# Fitting a nanobody to a Klebsiella LysR regulator

The nanobody covers a largely helical surface of a Klebsiella LysR family transcriptional regulator, where arginine-bearing helices flank a short loop carrying a histidine.

Target sequence: MELRQCRYFISVAKLGSISQAALELHIAQPALTRQMQKLEEDLRVTLFNRTGRGVQLTDAGSQFLVDAEILINNVTT

Starting nanobody: EVQLVESGGGLVQPGGSLRLSCTTSTSTFKDLDMGWYRQAPGKQRELVASILSDDDTDYADSMKGRFTISRDNARNTVFLEMNNLTTEDTAVYYCNAVNIITPDGPETYWGQGTQVTVSS

Folding the sequences together gives this model.
Amino acid sequence: MELRQCRYFISVAKLGSISQAALELHIAQPALTRQMQKLEEDLRVTLFNRTGRGVQLTDAGSQFLVDAEILINNVTT
Amino acid sequence: EVQLVESGGGLVQPGGSLRLSCTTSTSTFKDLDMGWYRQAPGKQRELVASILSDDDTDYADSMKGRFTISRDNARNTVFLEMNNLTTEDTAVYYCNAVNIITPDGPETYWGQGTQVTVSS
């Protein structure tokens, strides 16, 4: 797990859209999708529900959002 | 602040090749997500290629097979190799960097741009 993947995850979760997060992060959407898949593989948990358009967090995803924000704030202050 | 300096633009004939460079002096270059964008007159800036800090690359569909993005962390430089150029590739090309890990969220930096002109 890399810290930048936590930042990518926070952006996706808060915007509720991988496509909007990719635009704001200035990366290609397929690259962001691959980075989210790698994050889920590294954590061995599912962070996003596989439903329709947009982004829905699983219970694990909602818990990780809290933890990821704390982690990022701790390493940047 | 991260400063980005593009070079390598110019006039080239159709079918020709150019190599763009974007250099910065920041010690955190290896941690930046880098990209190339372009803007033709009267059009919106569009993504050409991106390379993440882990070397993961992507290209806009119309550039696949013709353009190659790469980075040299030892020289703090990102490159765009452009082959088989057409008049449709005429634009100002901008280097982009994103510092993902900051207290206030991602920070985005842009170069001043370098003109690429494809003409007979």

Every structure and binding outcome here is a computer model's prediction, not a measurement. Residues are numbered sequentially along each chain, without an antibody scheme. Each mutant makes swaps in the template, the best nanobody so far.

## 1. S53V and T57A

In CDR2, S53 hydrogen-bonds to target R4, and T57 has a backbone hydrogen bond with target R34. What do S53V and T57A do?

Result: Predicted binding is stronger, and both swaps enter the template. V53 rests against target R4, A57 only grazes target R34, and binder S50 gains a hydrogen bond to the target's A28 backbone. Neither swap can be credited alone.

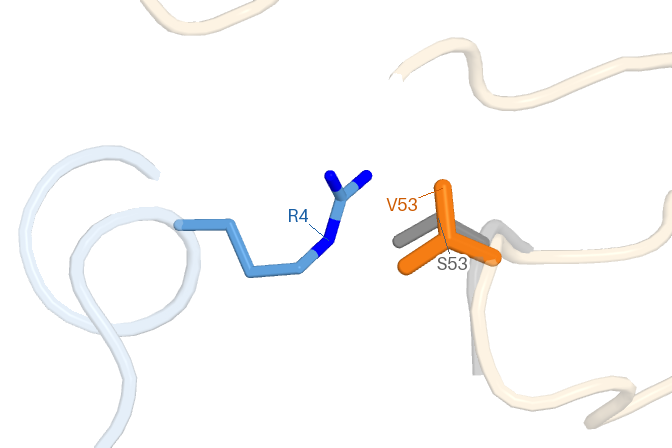
S53V beside target R4, with the old side chain gray, the new one orange and the target blue. In every panel, a dashed line is a polar contact in that particular model; only those that persist from model to model count as bonds in the text.

## 2. I100P

I100 in CDR3 lies against target R4, R7 and Y8, with a backbone hydrogen bond to R7. How does I100P fare?

Result: Computed binding goes down. P100 touches only target R4, probably because proline lacks both isoleucine's reach and a backbone NH.

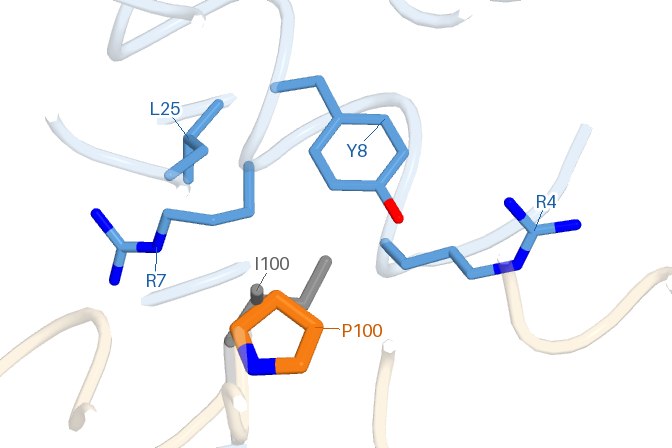
I100P among target R4, R7, Y8 and L25.

## 3. G105D

G105 in CDR3 just brushes target R7. What follows from G105D?

Result: The mutant underperforms badly in silico. D105 finds no lasting partner, and binder P106 loses target R7. The loop may need glycine's flexibility.

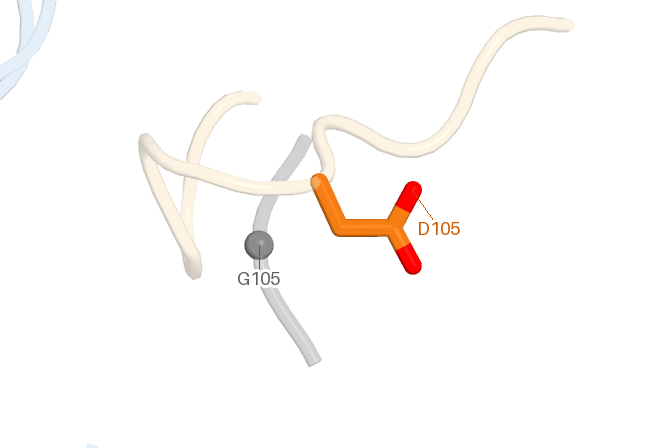
G105D, with the old binder overlaid on the new pose and no target residue near enough to draw.

## 4. D31N, S50V, L52I and T108I

D31 (CDR1) has a backbone hydrogen bond with target R4, and S50 (CDR2) bonds to the target's A28 backbone. L52 (CDR2) touches target I27 and Q35, and T108 (CDR3) target H26. What if D31N, S50V, L52I and T108I come together?

Result: A weaker binder is expected. N31 and I108 keep their partners, V50 touches target A28 without the hydrogen bond, and I52 trades target I27 for A31. Losing serine's hydroxyl may contribute.

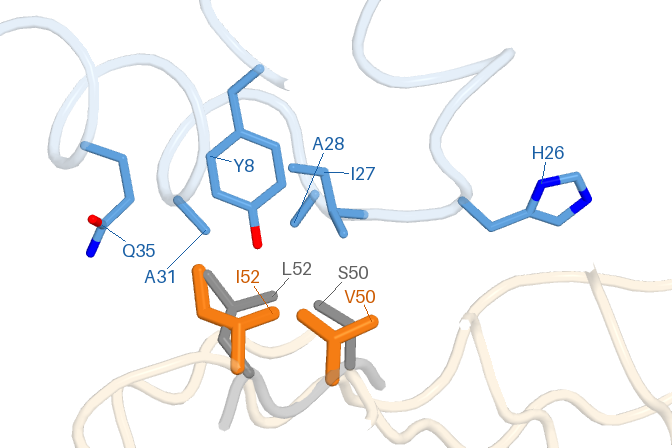
L52I and S50V near target I27, A28, A31 and Q35.

## 5. T28I, I100V, I101L and T102S

Binder T28 (CDR1) has no steady contact. In CDR3, I100 meets target R4, R7 and Y8, I101 touches target L3, and T102 has a backbone hydrogen bond with target R7. How do T28I, I100V, I101L and T102S fare?

Result: Computed binding goes up, and all four are kept. L101 spans target L3 and R4. Target H26 loses binder V98 but gains binder Y37, W110 and a hydrogen bond from T108. The loop may sit better, though no swap is isolated.

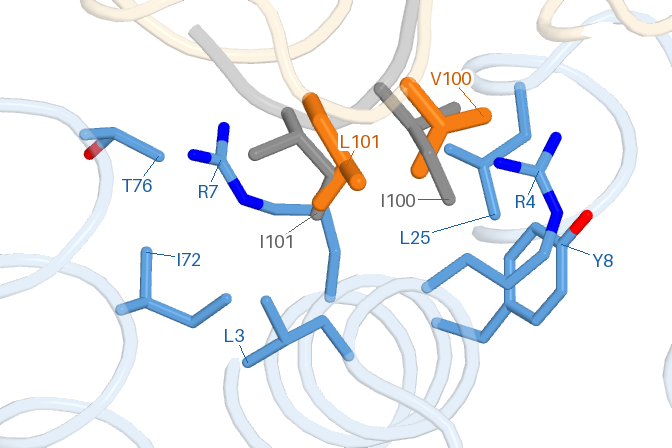
I100V and I101L with target L3, R4, R7 and Y8.

## 6. S50L

Binder S50 hydrogen-bonds to the backbone of target A28. What does S50L do?

Result: Predicted binding is far weaker. L50 presses on target I27 and A28 without that bond, while binder Y37, L47 and L52 lose contacts. The spot probably suits a small polar residue.

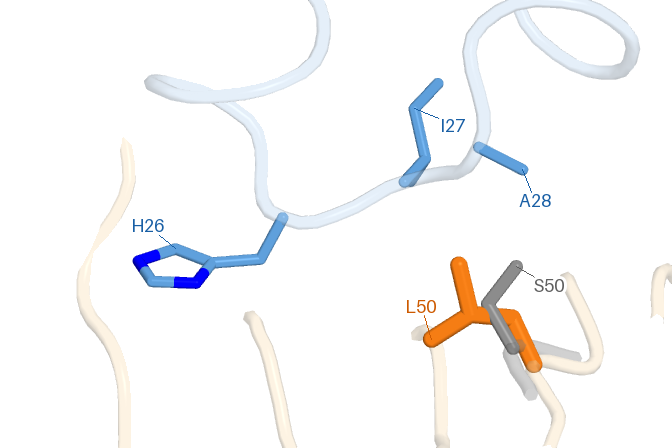
S50L beside target H26, I27 and A28.

## 7. D58A

D58 in CDR2 touches target A28 and forms a salt bridge with target R34. What is the effect of D58A?

Result: It outperforms the template in silico and is carried forward. A58 nestles against target P30 and A31, and binder D56 gains a hydrogen bond to target Q35. A close nonpolar fit seems worth more here than the salt bridge.

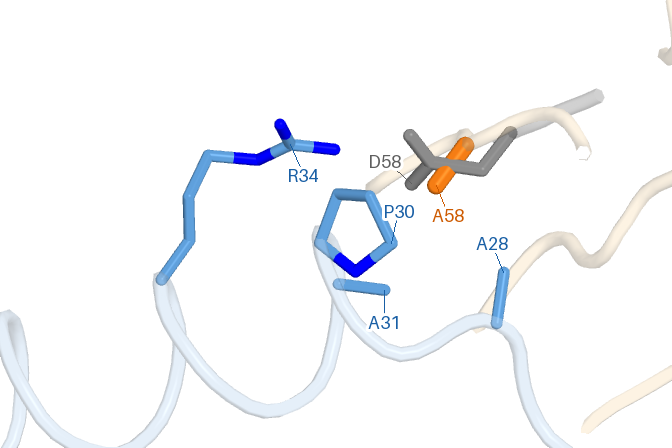
D58A with target A28, P30, A31 and R34.

## 8. A58D, S102G, D104H and T108A

Binder A58 touches target P30 and A31. In CDR3, S102 has a backbone hydrogen bond with target R7, D104 has no steady partner, and T108 hydrogen-bonds to target H26. What do A58D, S102G, D104H and T108A produce?

Result: Computed binding falls. D58 regains its salt bridge to target R34, but G102 and A108 lose their hydrogen bonds. Several swaps may share the cost.

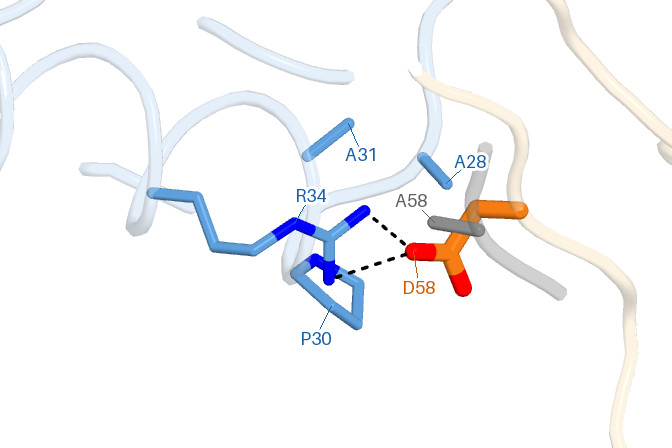
A58D near target A28, P30, A31 and R34.

## 9. S102T

Binder S102 shares a backbone hydrogen bond with target R7. How does S102T compare?

Result: Predicted binding is about the same, and the template keeps serine. T102 makes the same bond, which probably depends little on an extra methyl group.

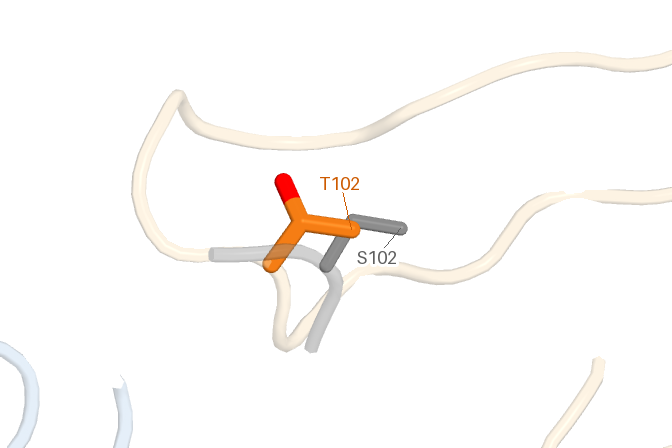
S102T, with no target residue near enough to draw.

## 10. V53L, A58M, V100F and P106L

Binder V53 contacts target R4, and A58 target P30 and A31. In CDR3, V100 meets target R4, R7 and Y8, and P106 target R7 and L25. What happens with V53L, A58M, V100F and P106L?

Result: A much weaker binder is expected. The mutant cannot be placed reliably, so its contacts are unknown. Every swap adds bulk, making crowding plausible.

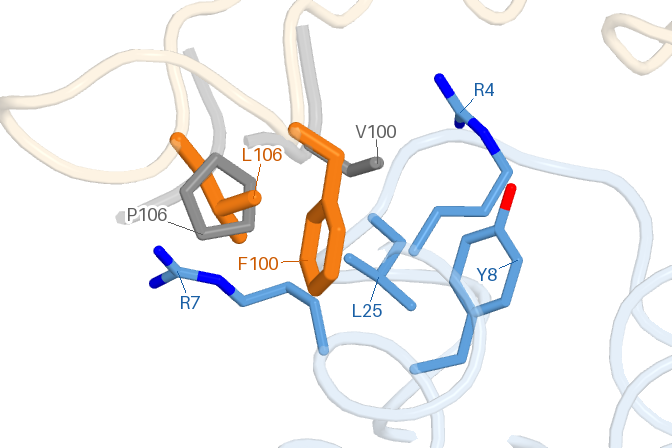
V100F and P106L overlaid on the earlier pose, with target R4, R7, Y8 and L25.

## 11. D33N

D33 in CDR1 forms a salt bridge with target R4 and a hydrogen bond with target Y8. What does D33N change?

Result: Predicted binding is stronger, and N33 joins the template. It keeps the bond to target Y8, while binder D31 takes over the salt bridge. A neutral amide may be easier to bury here than a charge.

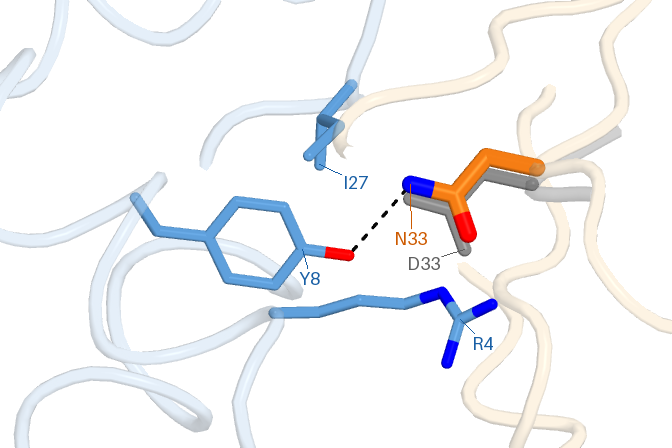
D33N with target R4, Y8 and I27.

## 12. D31I, L101D, S102I and G105I

Binder D31 pairs with target R4, and L101 lies against target L3 and R4. S102 skims target R7 and T76, and G105 skims R7. How do D31I, L101D, S102I and G105I perform?

Result: Computed binding drops sharply. I31 loses target R4, D101 only grazes target R4 and R7, and I105 has no steady partner, though I102 gains a backbone bond with R7. The lost salt bridge and nonpolar packing are possible causes.

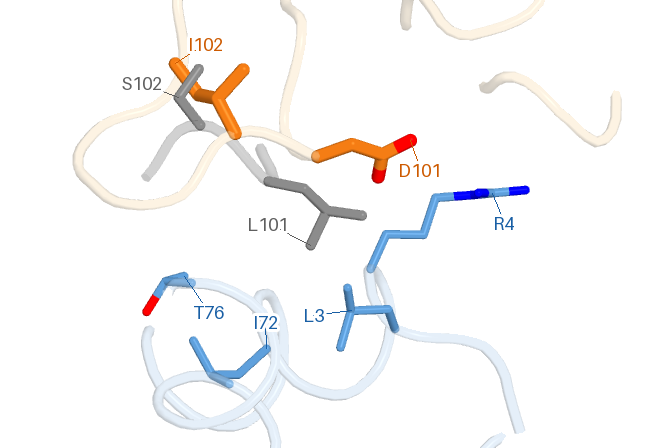
L101D and S102I near target L3, R4, I72 and T76.

## 13. A58D

Binder A58 rests on target P30 and A31. What does A58D do alone?

Result: It underperforms in silico. D58 again touches target A28 and pairs with R34, but binder D56 loses target A31 and Q35. As mutant 7 suggests, alanine probably lets CDR2 settle closer.

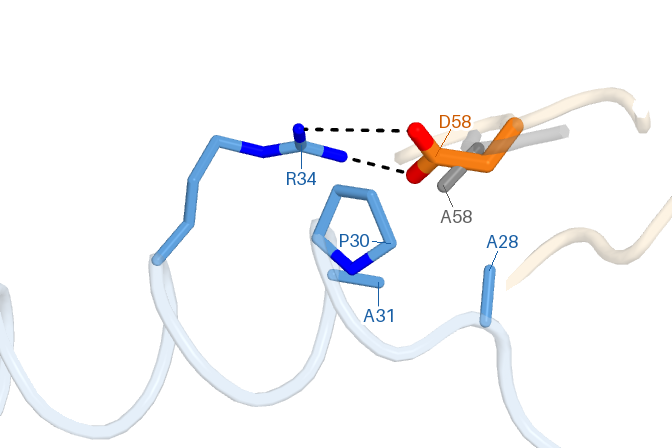
A58D beside target A28, P30, A31 and R34.

## 14. N33L

Binder N33 hydrogen-bonds to target Y8. What comes of N33L?

Result: Predicted binding is much weaker, and no reliable pose emerges. Aspartate and asparagine both bond to target Y8, whereas leucine's side chain cannot, so polarity likely matters.

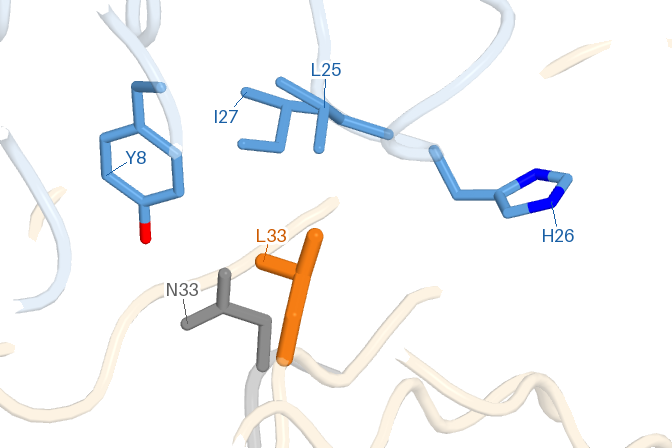
N33L overlaid on the earlier pose, with target Y8, L25, H26 and I27.

## 15. L52F, V53E, D56S and G105L

Binder L52 touches target I27 and Q35, V53 meets target R4, and G105 brushes target R7. D56 pairs with target R34 and contacts A31 and Q35. What do L52F, V53E, D56S and G105L do together?

Result: The mutant underperforms by a wide margin in silico. Without a dependable pose, contacts cannot explain why.

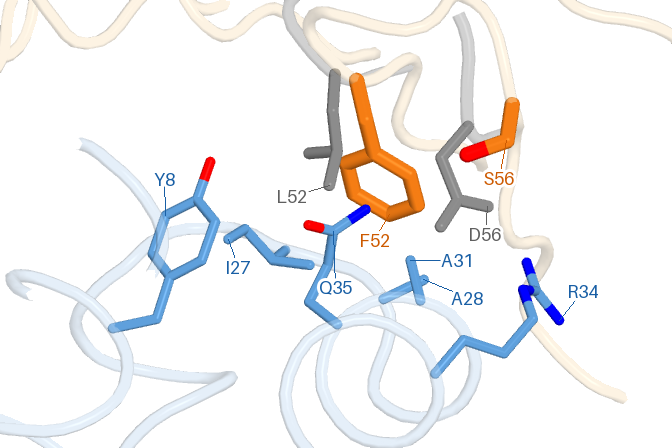
L52F and D56S overlaid on the earlier pose, with target I27, A31, R34 and Q35.

## 16. L101H

Binder L101 leans on target L3 and R4. How does L101H fare?

Result: Computed binding goes down steeply. H101 touches the same residues, but binder D31 loses target R4 and P106 loses target R7, although binder D54 gains a salt bridge to R4. The polar ring may unsettle neighboring contacts.

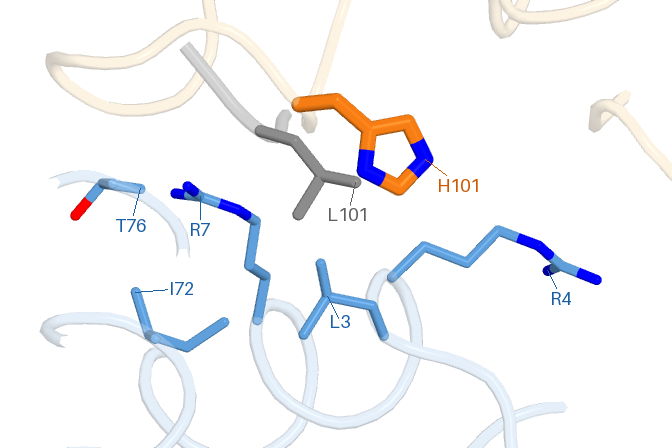
L101H among target L3, R4, R7, I72 and T76.

## The best design and what the target wants

Mutant 11 is the best overall, with far stronger predicted binding than the start. It carries T28I, D33N, S53V, T57A, D58A, I100V, I101L and T102S.

Final sequence: EVQLVESGGGLVQPGGSLRLSCTTSTSIFKDLNMGWYRQAPGKQRELVASILVDDDAAYADSMKGRFTISRDNARNTVFLEMNNLTTEDTAVYYCNAVNVLSPDGPETYWGQGTQVTVSS

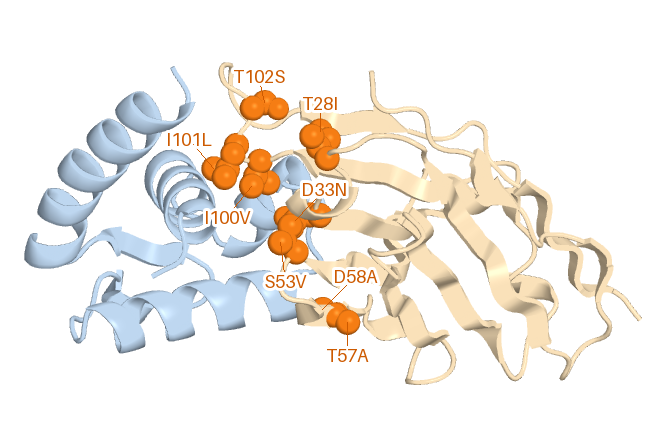
The final complex, with the target pale blue, the binder pale orange and changed side chains as orange spheres.

Along the target's first helix, the predictions favor aliphatic binder residues at 53, 100 and 101 around target L3, R4 and Y8, and a neutral hydrogen-bonding residue at 33. Binder D31 supplies the charge for target R4, and P106 covers target R7.

At the target's loop, they favor a small hydroxyl at binder 50, with Y37, V98 and T108 surrounding target H26. On the following helix, they favor alanine over aspartate at binder 58, while L52 meets target Q35 and D56 pairs with target R34. Binder 102 accepts serine or threonine.

The predictions argue against leucine at binder 33 or 50, proline at 100, histidine at 101 and, probably, replacing G105. Despite the target's arginines, an extra salt bridge is no guarantee of stronger computed binding.